The target is an ISL3 family transposase from Pseudomonadota, possibly a single domain of it.

Target sequence: MTDFTLPLDITSLEITAQSIDSKGNITFTVVSTCSDTTCHNCGKLATKVYGSTPPRTIQHTSILDRKVYLQIRPVRYECEHCGSTTSELYDWCERNAKVTKALEEYIMRNLINSTIEDVSKKMKISYKTVASVVDREVSS

Starting binder sequence: SFLREKEKILEEARKALNEGESPKRVVGKLIVGYLSLREKVKTPKEREEVKEKLELLIDAKYSGEDELYYKAIEELFQ

The structures are predictions, and every binding outcome was computed from them rather than measured.

The first variant changed the binder with K29→R in helix 2 and I58→T in helix 3. It ranked lower than the starting design, which remained the incumbent. Neither residue at position 29 held a steady contact. I58 had rested against the target's M108, R109 and I112, whereas threonine reached only R109. Although the binder's I31 picked up M108, a smaller, polar side chain probably covered this largely nonpolar patch less well.

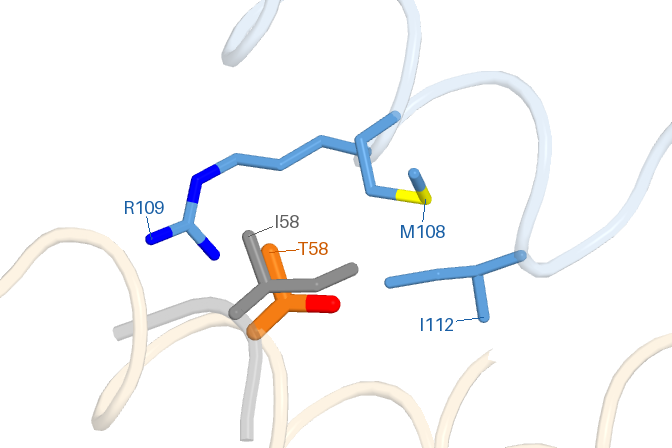
I58→T beside M108, R109 and I112, with the old side chain gray, the new one orange and target residues blue. Only one of the repeated predictions is pictured each time, with dashes for its possible hydrogen bonds; the text goes by what most predictions agree on, which may be fewer bonds.

Next came R25→Y and I31→R in helix 2, with E55→W and Y62→R in helix 3. Predicted affinity fell sharply, and no reliable binding pose emerged. Y62 had hydrogen-bonded to the target's E104 and lain against E104, E105 and M108. The variant removed that ring and also put a charge at position 31, beside the target's hydrophobic M108. Either could have hurt, as could the added bulk at 55.

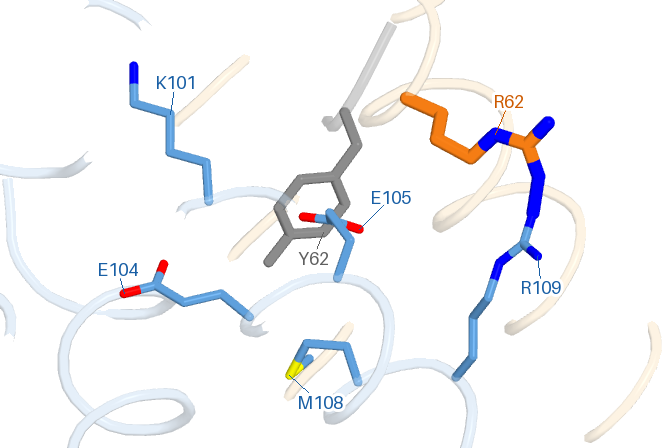
Y62→R with the target's E104, E105, M108 and R109.

With G28→A in helix 2 and Y62→Q in helix 3, the modelled interaction got weaker. Alanine made contact with the target's E137, which glycine had only grazed. Glutamine hydrogen-bonded to the target's R109 and the E105 backbone, but gave up the tyrosine's contacts with E104 and M108. The new polar bonds apparently did not replace a broad aromatic face.

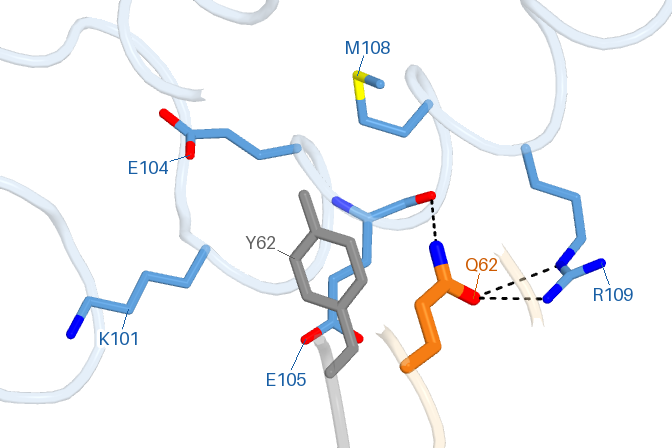
Y62→Q among target residues E104, E105, M108 and R109.

Pairing G28→R with E55→V left the ranking about the same, and the starting design stayed. Arginine reached from helix 2 to the target's S140 and formed a salt bridge with E137, while valine on helix 3 only brushed I112. An exposed salt bridge may gain little over contact with water, though the two changes could also have offset each other.

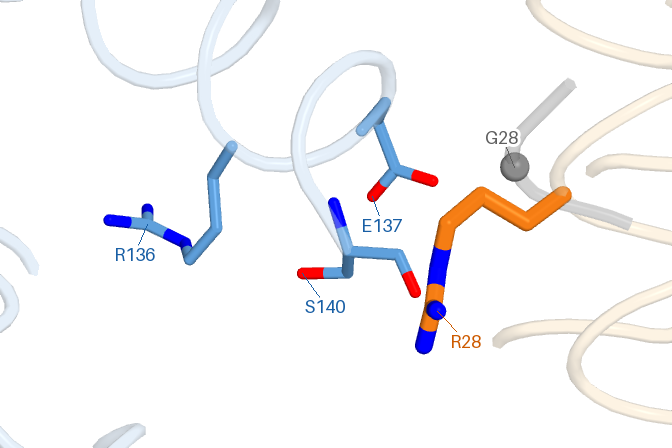
G28→R near the target's R136, E137 and S140.

Two helix 3 changes, L54→A and D59→L, followed. The variant ranked far lower and could not be placed confidently on the target. L54 had leaned on the target's I112, and D59 had formed a salt bridge with R109. Alanine shortened a hydrophobic side chain and leucine removed the charge partner, so either loss might account for the result.

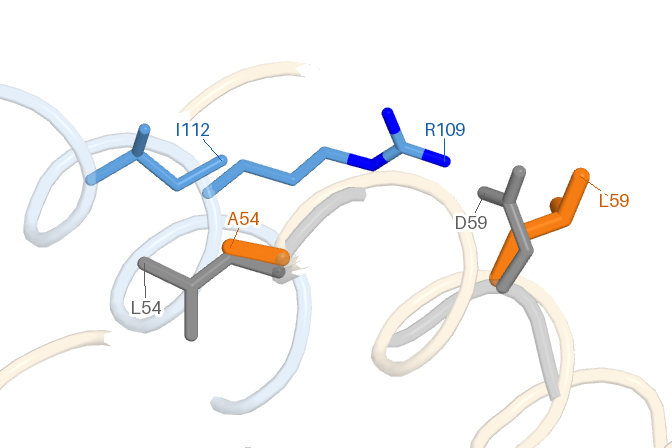
L54→A and D59→L opposite the target's R109 and I112.

The next variant combined R25→K in helix 2 with E55→Q in helix 3. Predicted affinity rose, and it became the incumbent. Lysine touched the target's S140 less than arginine had, while glutamine settled against I112, which glutamate had barely reached. A neutral side chain may sit more comfortably by that hydrophobic residue. However, the binder's K51 lost I112 and its Y62 lost E104, so the contacts did not clearly explain the gain.

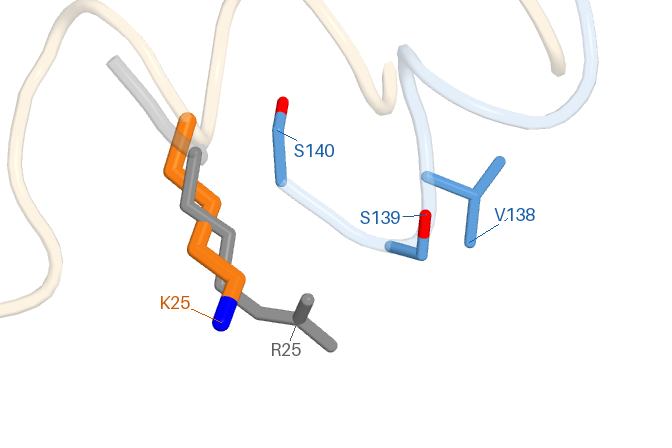
R25→K alongside target residues V138, S139 and S140.

On that background, G28→F and I58→V made the modelled interaction weaker, and the incumbent was kept. The new ring on helix 2 met the target's V134 and E137, and valine on helix 3 retained the isoleucine's contacts with R109 and I112. The binder's K61, however, lost its packing and salt bridge with E137. The ring may have disturbed that pairing without supplying enough in return.

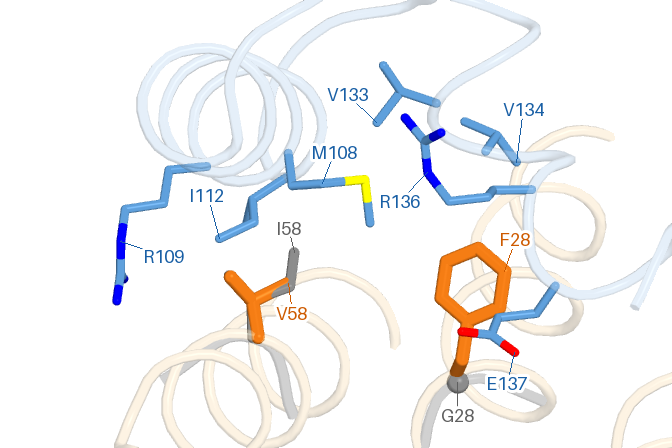
I58→V and G28→F with the target's M108, R109, I112, V134 and E137.

G28→F and I58→V were then tried together with K24→N in helix 2 and K61→Y in helix 3. This variant ranked higher, and all four changes were carried forward. F28 now nestled among the target's M108, V134, R136 and V138, and V58 reached M108 as well as R109 and I112. N24 hydrogen-bonded to the target's S139 backbone, where lysine had made no lasting contact. Y61 traded the lysine's salt bridge with E137 for a hydrogen bond to R136. The binder's I31 and V32 also gained M108 and V134, respectively, though V32 left V138 and Q55 drew back from I112.

Only positions 24 and 61 separated this variant from the previous one, so one or both made the difference, plausibly by holding the target's C-terminal loop where it could enclose the phenylalanine.

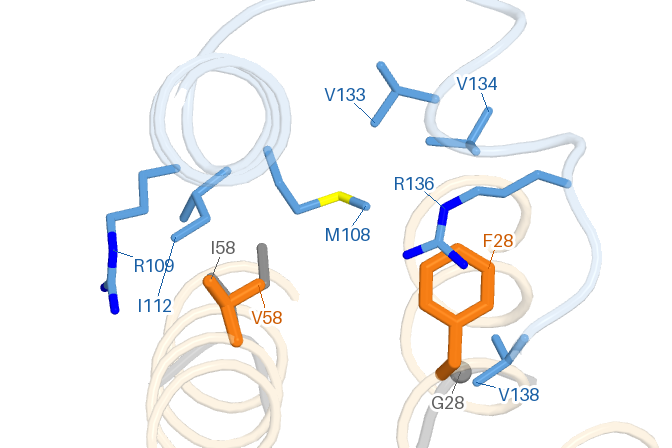
I58→V and G28→F with the target's M108, R109, I112, V134, R136 and V138.

S22→R, in a binder loop, was combined with Y62→Q. Predicted affinity dropped steeply, leaving no trustworthy pose. S22 had scarcely touched the target's S140, whereas Y62 had hydrogen-bonded to E104 and covered E105 and M108. Given the earlier glutamine variant, losing the ring seemed the likelier cause, although the arginine was not tested alone.

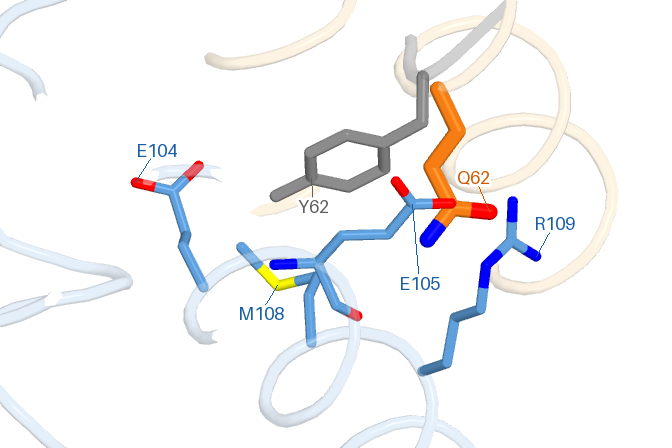
Y62→Q laid onto the earlier design's pose, by the target's E104, E105, M108 and R109.

A variant with F28→L and Y61→V ranked much lower, and its placement was uncertain. Both changes kept hydrophobic character but removed a ring. Leucine probably filled less of the space between the target's M108, V134 and V138, and valine could not reproduce the tyrosine's hydrogen bond to R136.

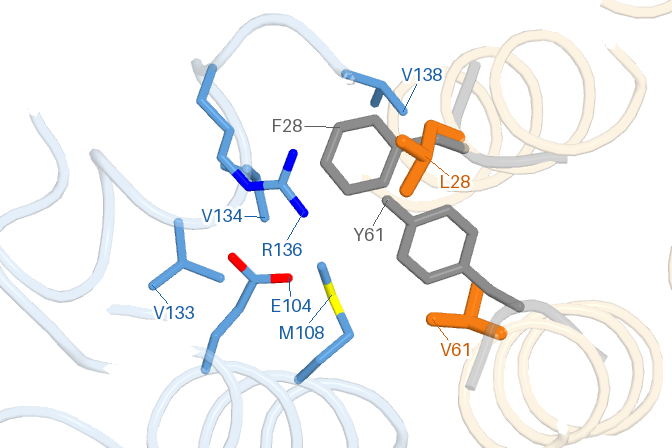
F28→L and Y61→V overlaid on the earlier pose, with target residues M108, V134, R136 and V138.

After the loop change S22→M and the helix 3 change V58→Y, the modelled interaction was far weaker, with no dependable pose. Position 22 had been peripheral, but V58 sat directly against the target's M108, R109 and I112. A site that had accommodated valine and isoleucine may have lacked room for tyrosine.

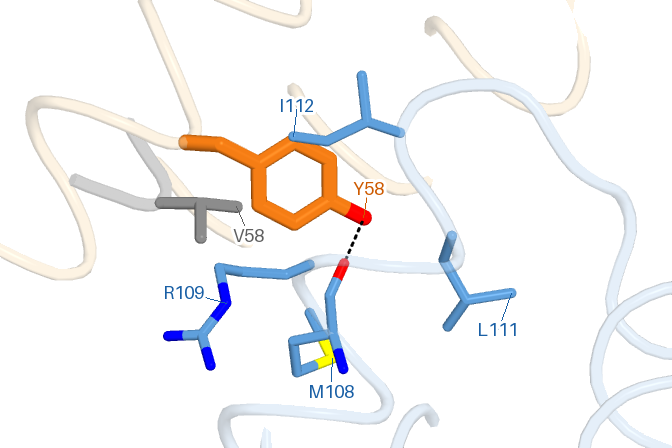
V58→Y facing the target's M108, R109, L111 and I112.

R38→Y, V58→I, Y61→F and Y62→A were introduced together. Predicted affinity fell a long way, and the complex had no convincing arrangement. From helix 2, R38 had hydrogen-bonded to the backbone of the target's L111, I112 and S114, a job suited to arginine's long reach and multiple donors. The changes at 61 and 62 also removed the hydroxyls that had engaged R136 and E104. Restoring the original isoleucine at 58 was the mildest change chemically, but its effect could not be separated.

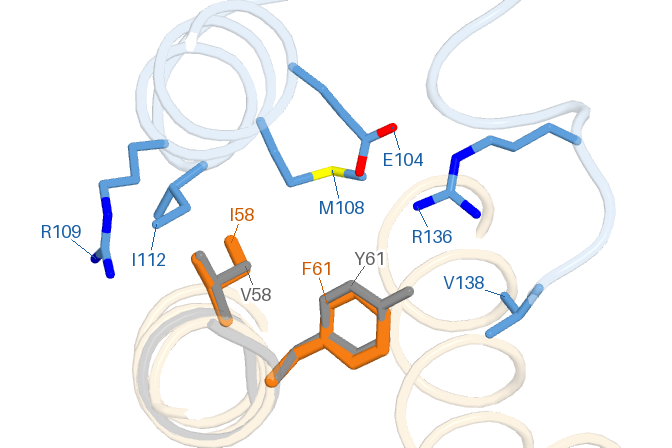
V58→I and Y61→F placed on the earlier pose, near the target's M108, R109, I112 and R136.

Helix 3 then received L54→F, D59→S, Y61→T and Y62→H. The ranking dropped heavily, and no pose was credible. Serine gave up the charge that had paired with the target's R109, while phenylalanine added bulk beside I112. Threonine and histidine can form hydrogen bonds, but were perhaps too short to reach R136 and E104 as the tyrosines had.

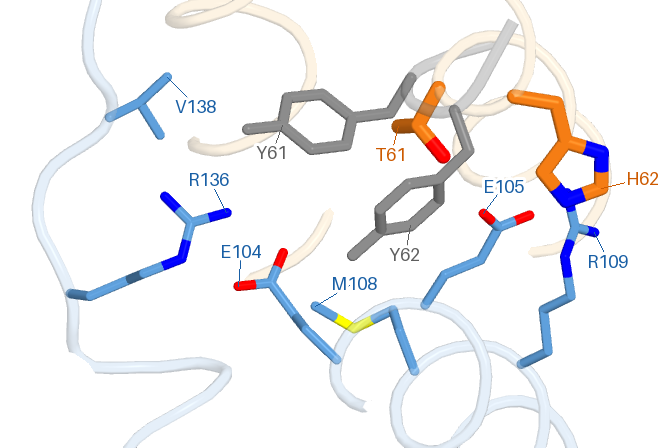
Y62→H and Y61→T superimposed on the earlier pose, with the target's E104, E105, M108 and R136.

F28→M with Y62→F made the modelled interaction much weaker. Here a pose was still available to inspect. Methionine kept the target's M108 and touched E137, but lost V134, R136 and V138. F62 lay against E104, E105 and M108 without the hydrogen bond to E104, and the unchanged Y61 lost its bond to R136. This suggested that nonpolar bulk alone was not enough, and that ring shape at 28, the hydroxyl at 62, or both mattered.

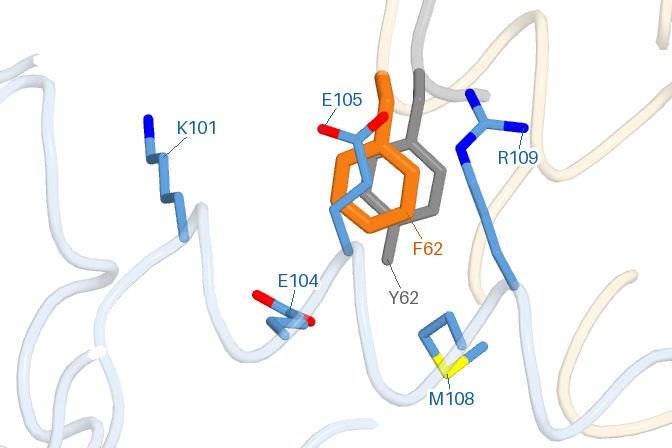
Y62→F next to target residues E104, E105, M108 and R109.

Another variant carried K25→L and F28→R in helix 2, plus K51→D and L54→I in helix 3. It ranked far below the incumbent and yielded no reliable pose. K25 had lain along the target's V138 and S140, K51 against N113, and L54 against I112. Arginine at 28 had been tolerated earlier in place of glycine, but here it displaced a well-packed ring, probably a costlier trade. The charge reversal at 51 may have contributed.

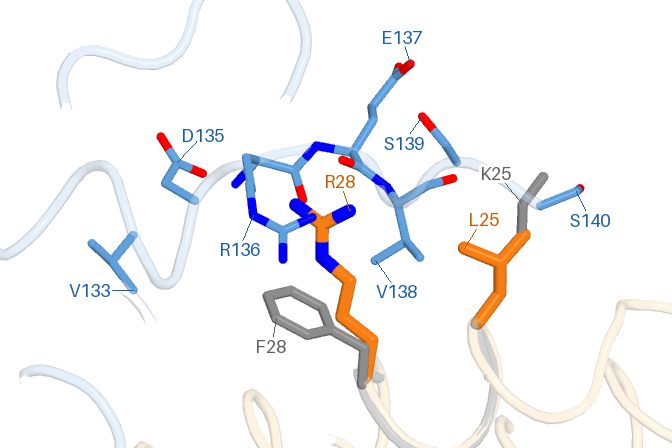
F28→R and K25→L laid onto the earlier pose, beside the target's R136, E137, V138 and S140.

With F28→E, V32→A, Q55→N and Y61→R, predicted affinity was greatly reduced and the binder's position was unresolved. Glutamate put a charge at a mostly hydrophobic site, and alanine trimmed the helix 2 side chain that had met the target's V134. Arginine at 61 risked repulsion from the target's R136, the tyrosine's former partner. Q55 had made only glancing contacts, so shortening it probably mattered less.

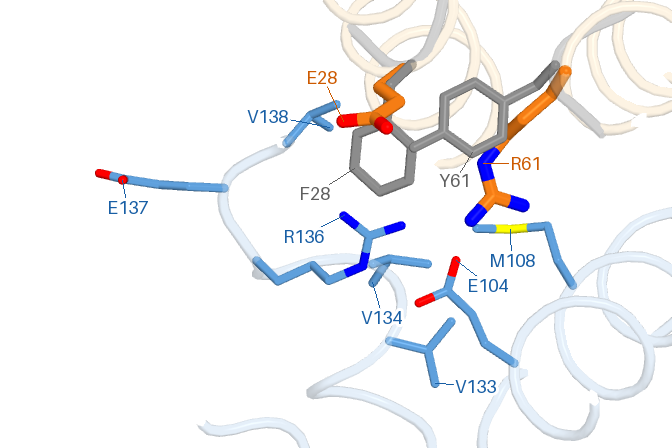
F28→E and Y61→R on the earlier pose, with target residues M108, V134, R136 and V138.

The helix 2 changes N24→M, F28→M and L35→F were joined by Y62→H. The modelled interaction weakened greatly, and no pose could be trusted. Methionine at 24 lacked the amide that had bonded to the target's S139 backbone. L35 had fitted against L111 and V134, where a rigid ring might have been crowded. The aromatic side chains at 28 and 62 were also replaced, so no single cause stood out.

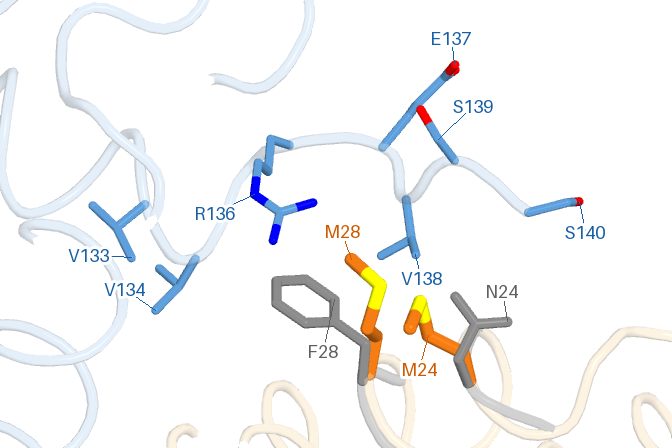
F28→M and N24→M overlaid on the earlier pose, by the target's V134, R136, V138 and S139.

F28→L, R38→K, the loop change V41→A and K51→I together ranked lower than the incumbent. Lysine preserved the hydrogen bonds to the backbone of the target's L111, I112 and S114, isoleucine still touched N113, and position 41 made no steady contact in either form. L28, however, met only E137 and V138, having lost M108, V134 and R136, and the binder's Y62 lost its bond to E104. The poorer fit at 28 was the most plausible explanation.

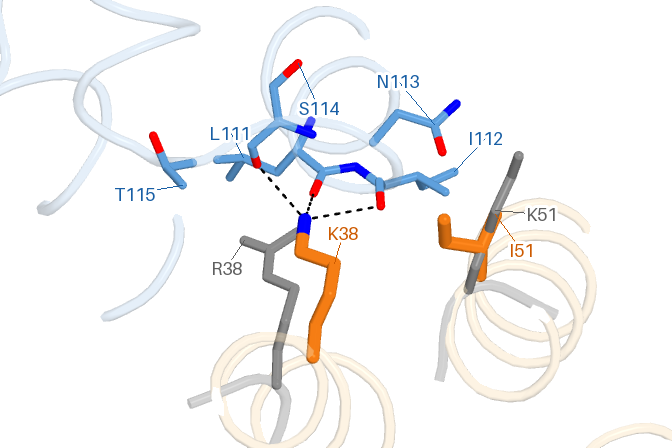
R38→K and K51→I with the target's L111, I112, N113 and S114.

S22→N, F28→L, L54→V and Y61→K were also tested as a set. Predicted affinity fell sharply, with no confident placement. Leucine and valine reduced the surface offered to the target's M108, V134 and I112, while the loop change was peripheral. Lysine at 61 had paired with the target's E137 when position 28 was glycine, but restoring it here removed the bond to R136. The best residue at 61 probably depended on its neighbour at 28.

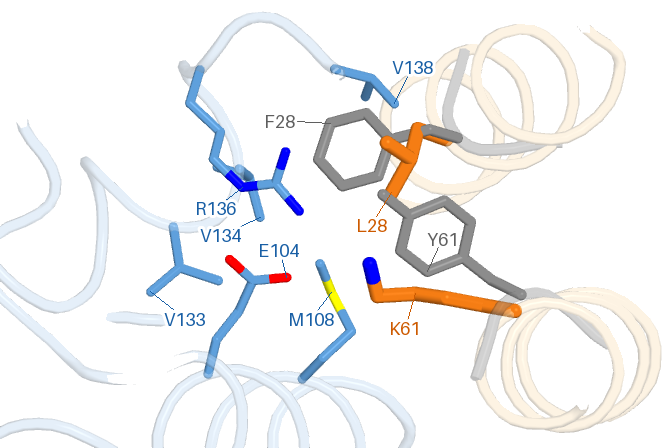
F28→L and Y61→K set onto the earlier pose, with the target's M108, V134, R136 and V138.

The best design overall carried K24→N, R25→K, G28→F, E55→Q, I58→V and K61→Y. It ranked higher than the start, and its interface was predicted with confidence.

Final binder sequence: SFLREKEKILEEARKALNEGESPNKVVFKLIVGYLSLREKVKTPKEREEVKEKLQLLVDAYYSGEDELYYKAIEELFQ

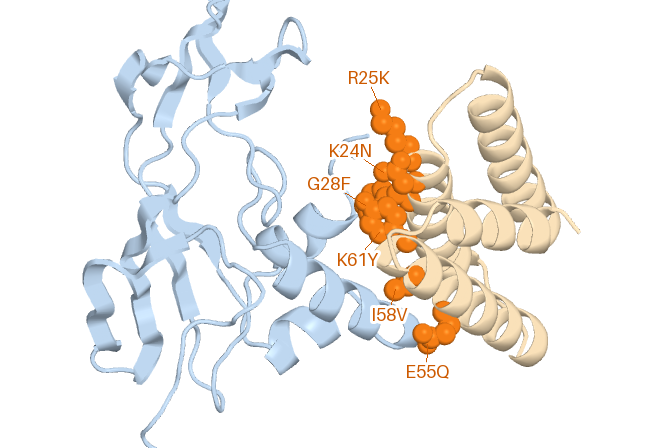
The whole final complex, with the target pale blue, the binder pale orange and side chains that differ from the start as orange spheres.

For this target, the predictions favored a hydrophobic centre bordered by well-placed polar groups, although every variant combined changes and individual preferences remain inferences. Binder helix 2 supplied F28 against the target's M108, V134, R136 and V138, supported by aliphatic I31, V32 and L35. The phenylalanine was favored in company with N24 and Y61, which hydrogen-bonded to the target's S139 backbone and R136, so the three are best kept together. Position 38 suited a long, positive donor for the target's backbone at L111, I112 and S114.

On helix 3, the models favored leucine at 54 and a compact branched hydrophobe at 58 over the target's I112, aspartate at 59 opposite R109, and tyrosine at 62 to cover E105 and M108 while bonding to E104. They argued against replacing Y62, exchanging F28 for a nonaromatic residue, putting threonine or a bulky ring at 58, or removing the charge at 59.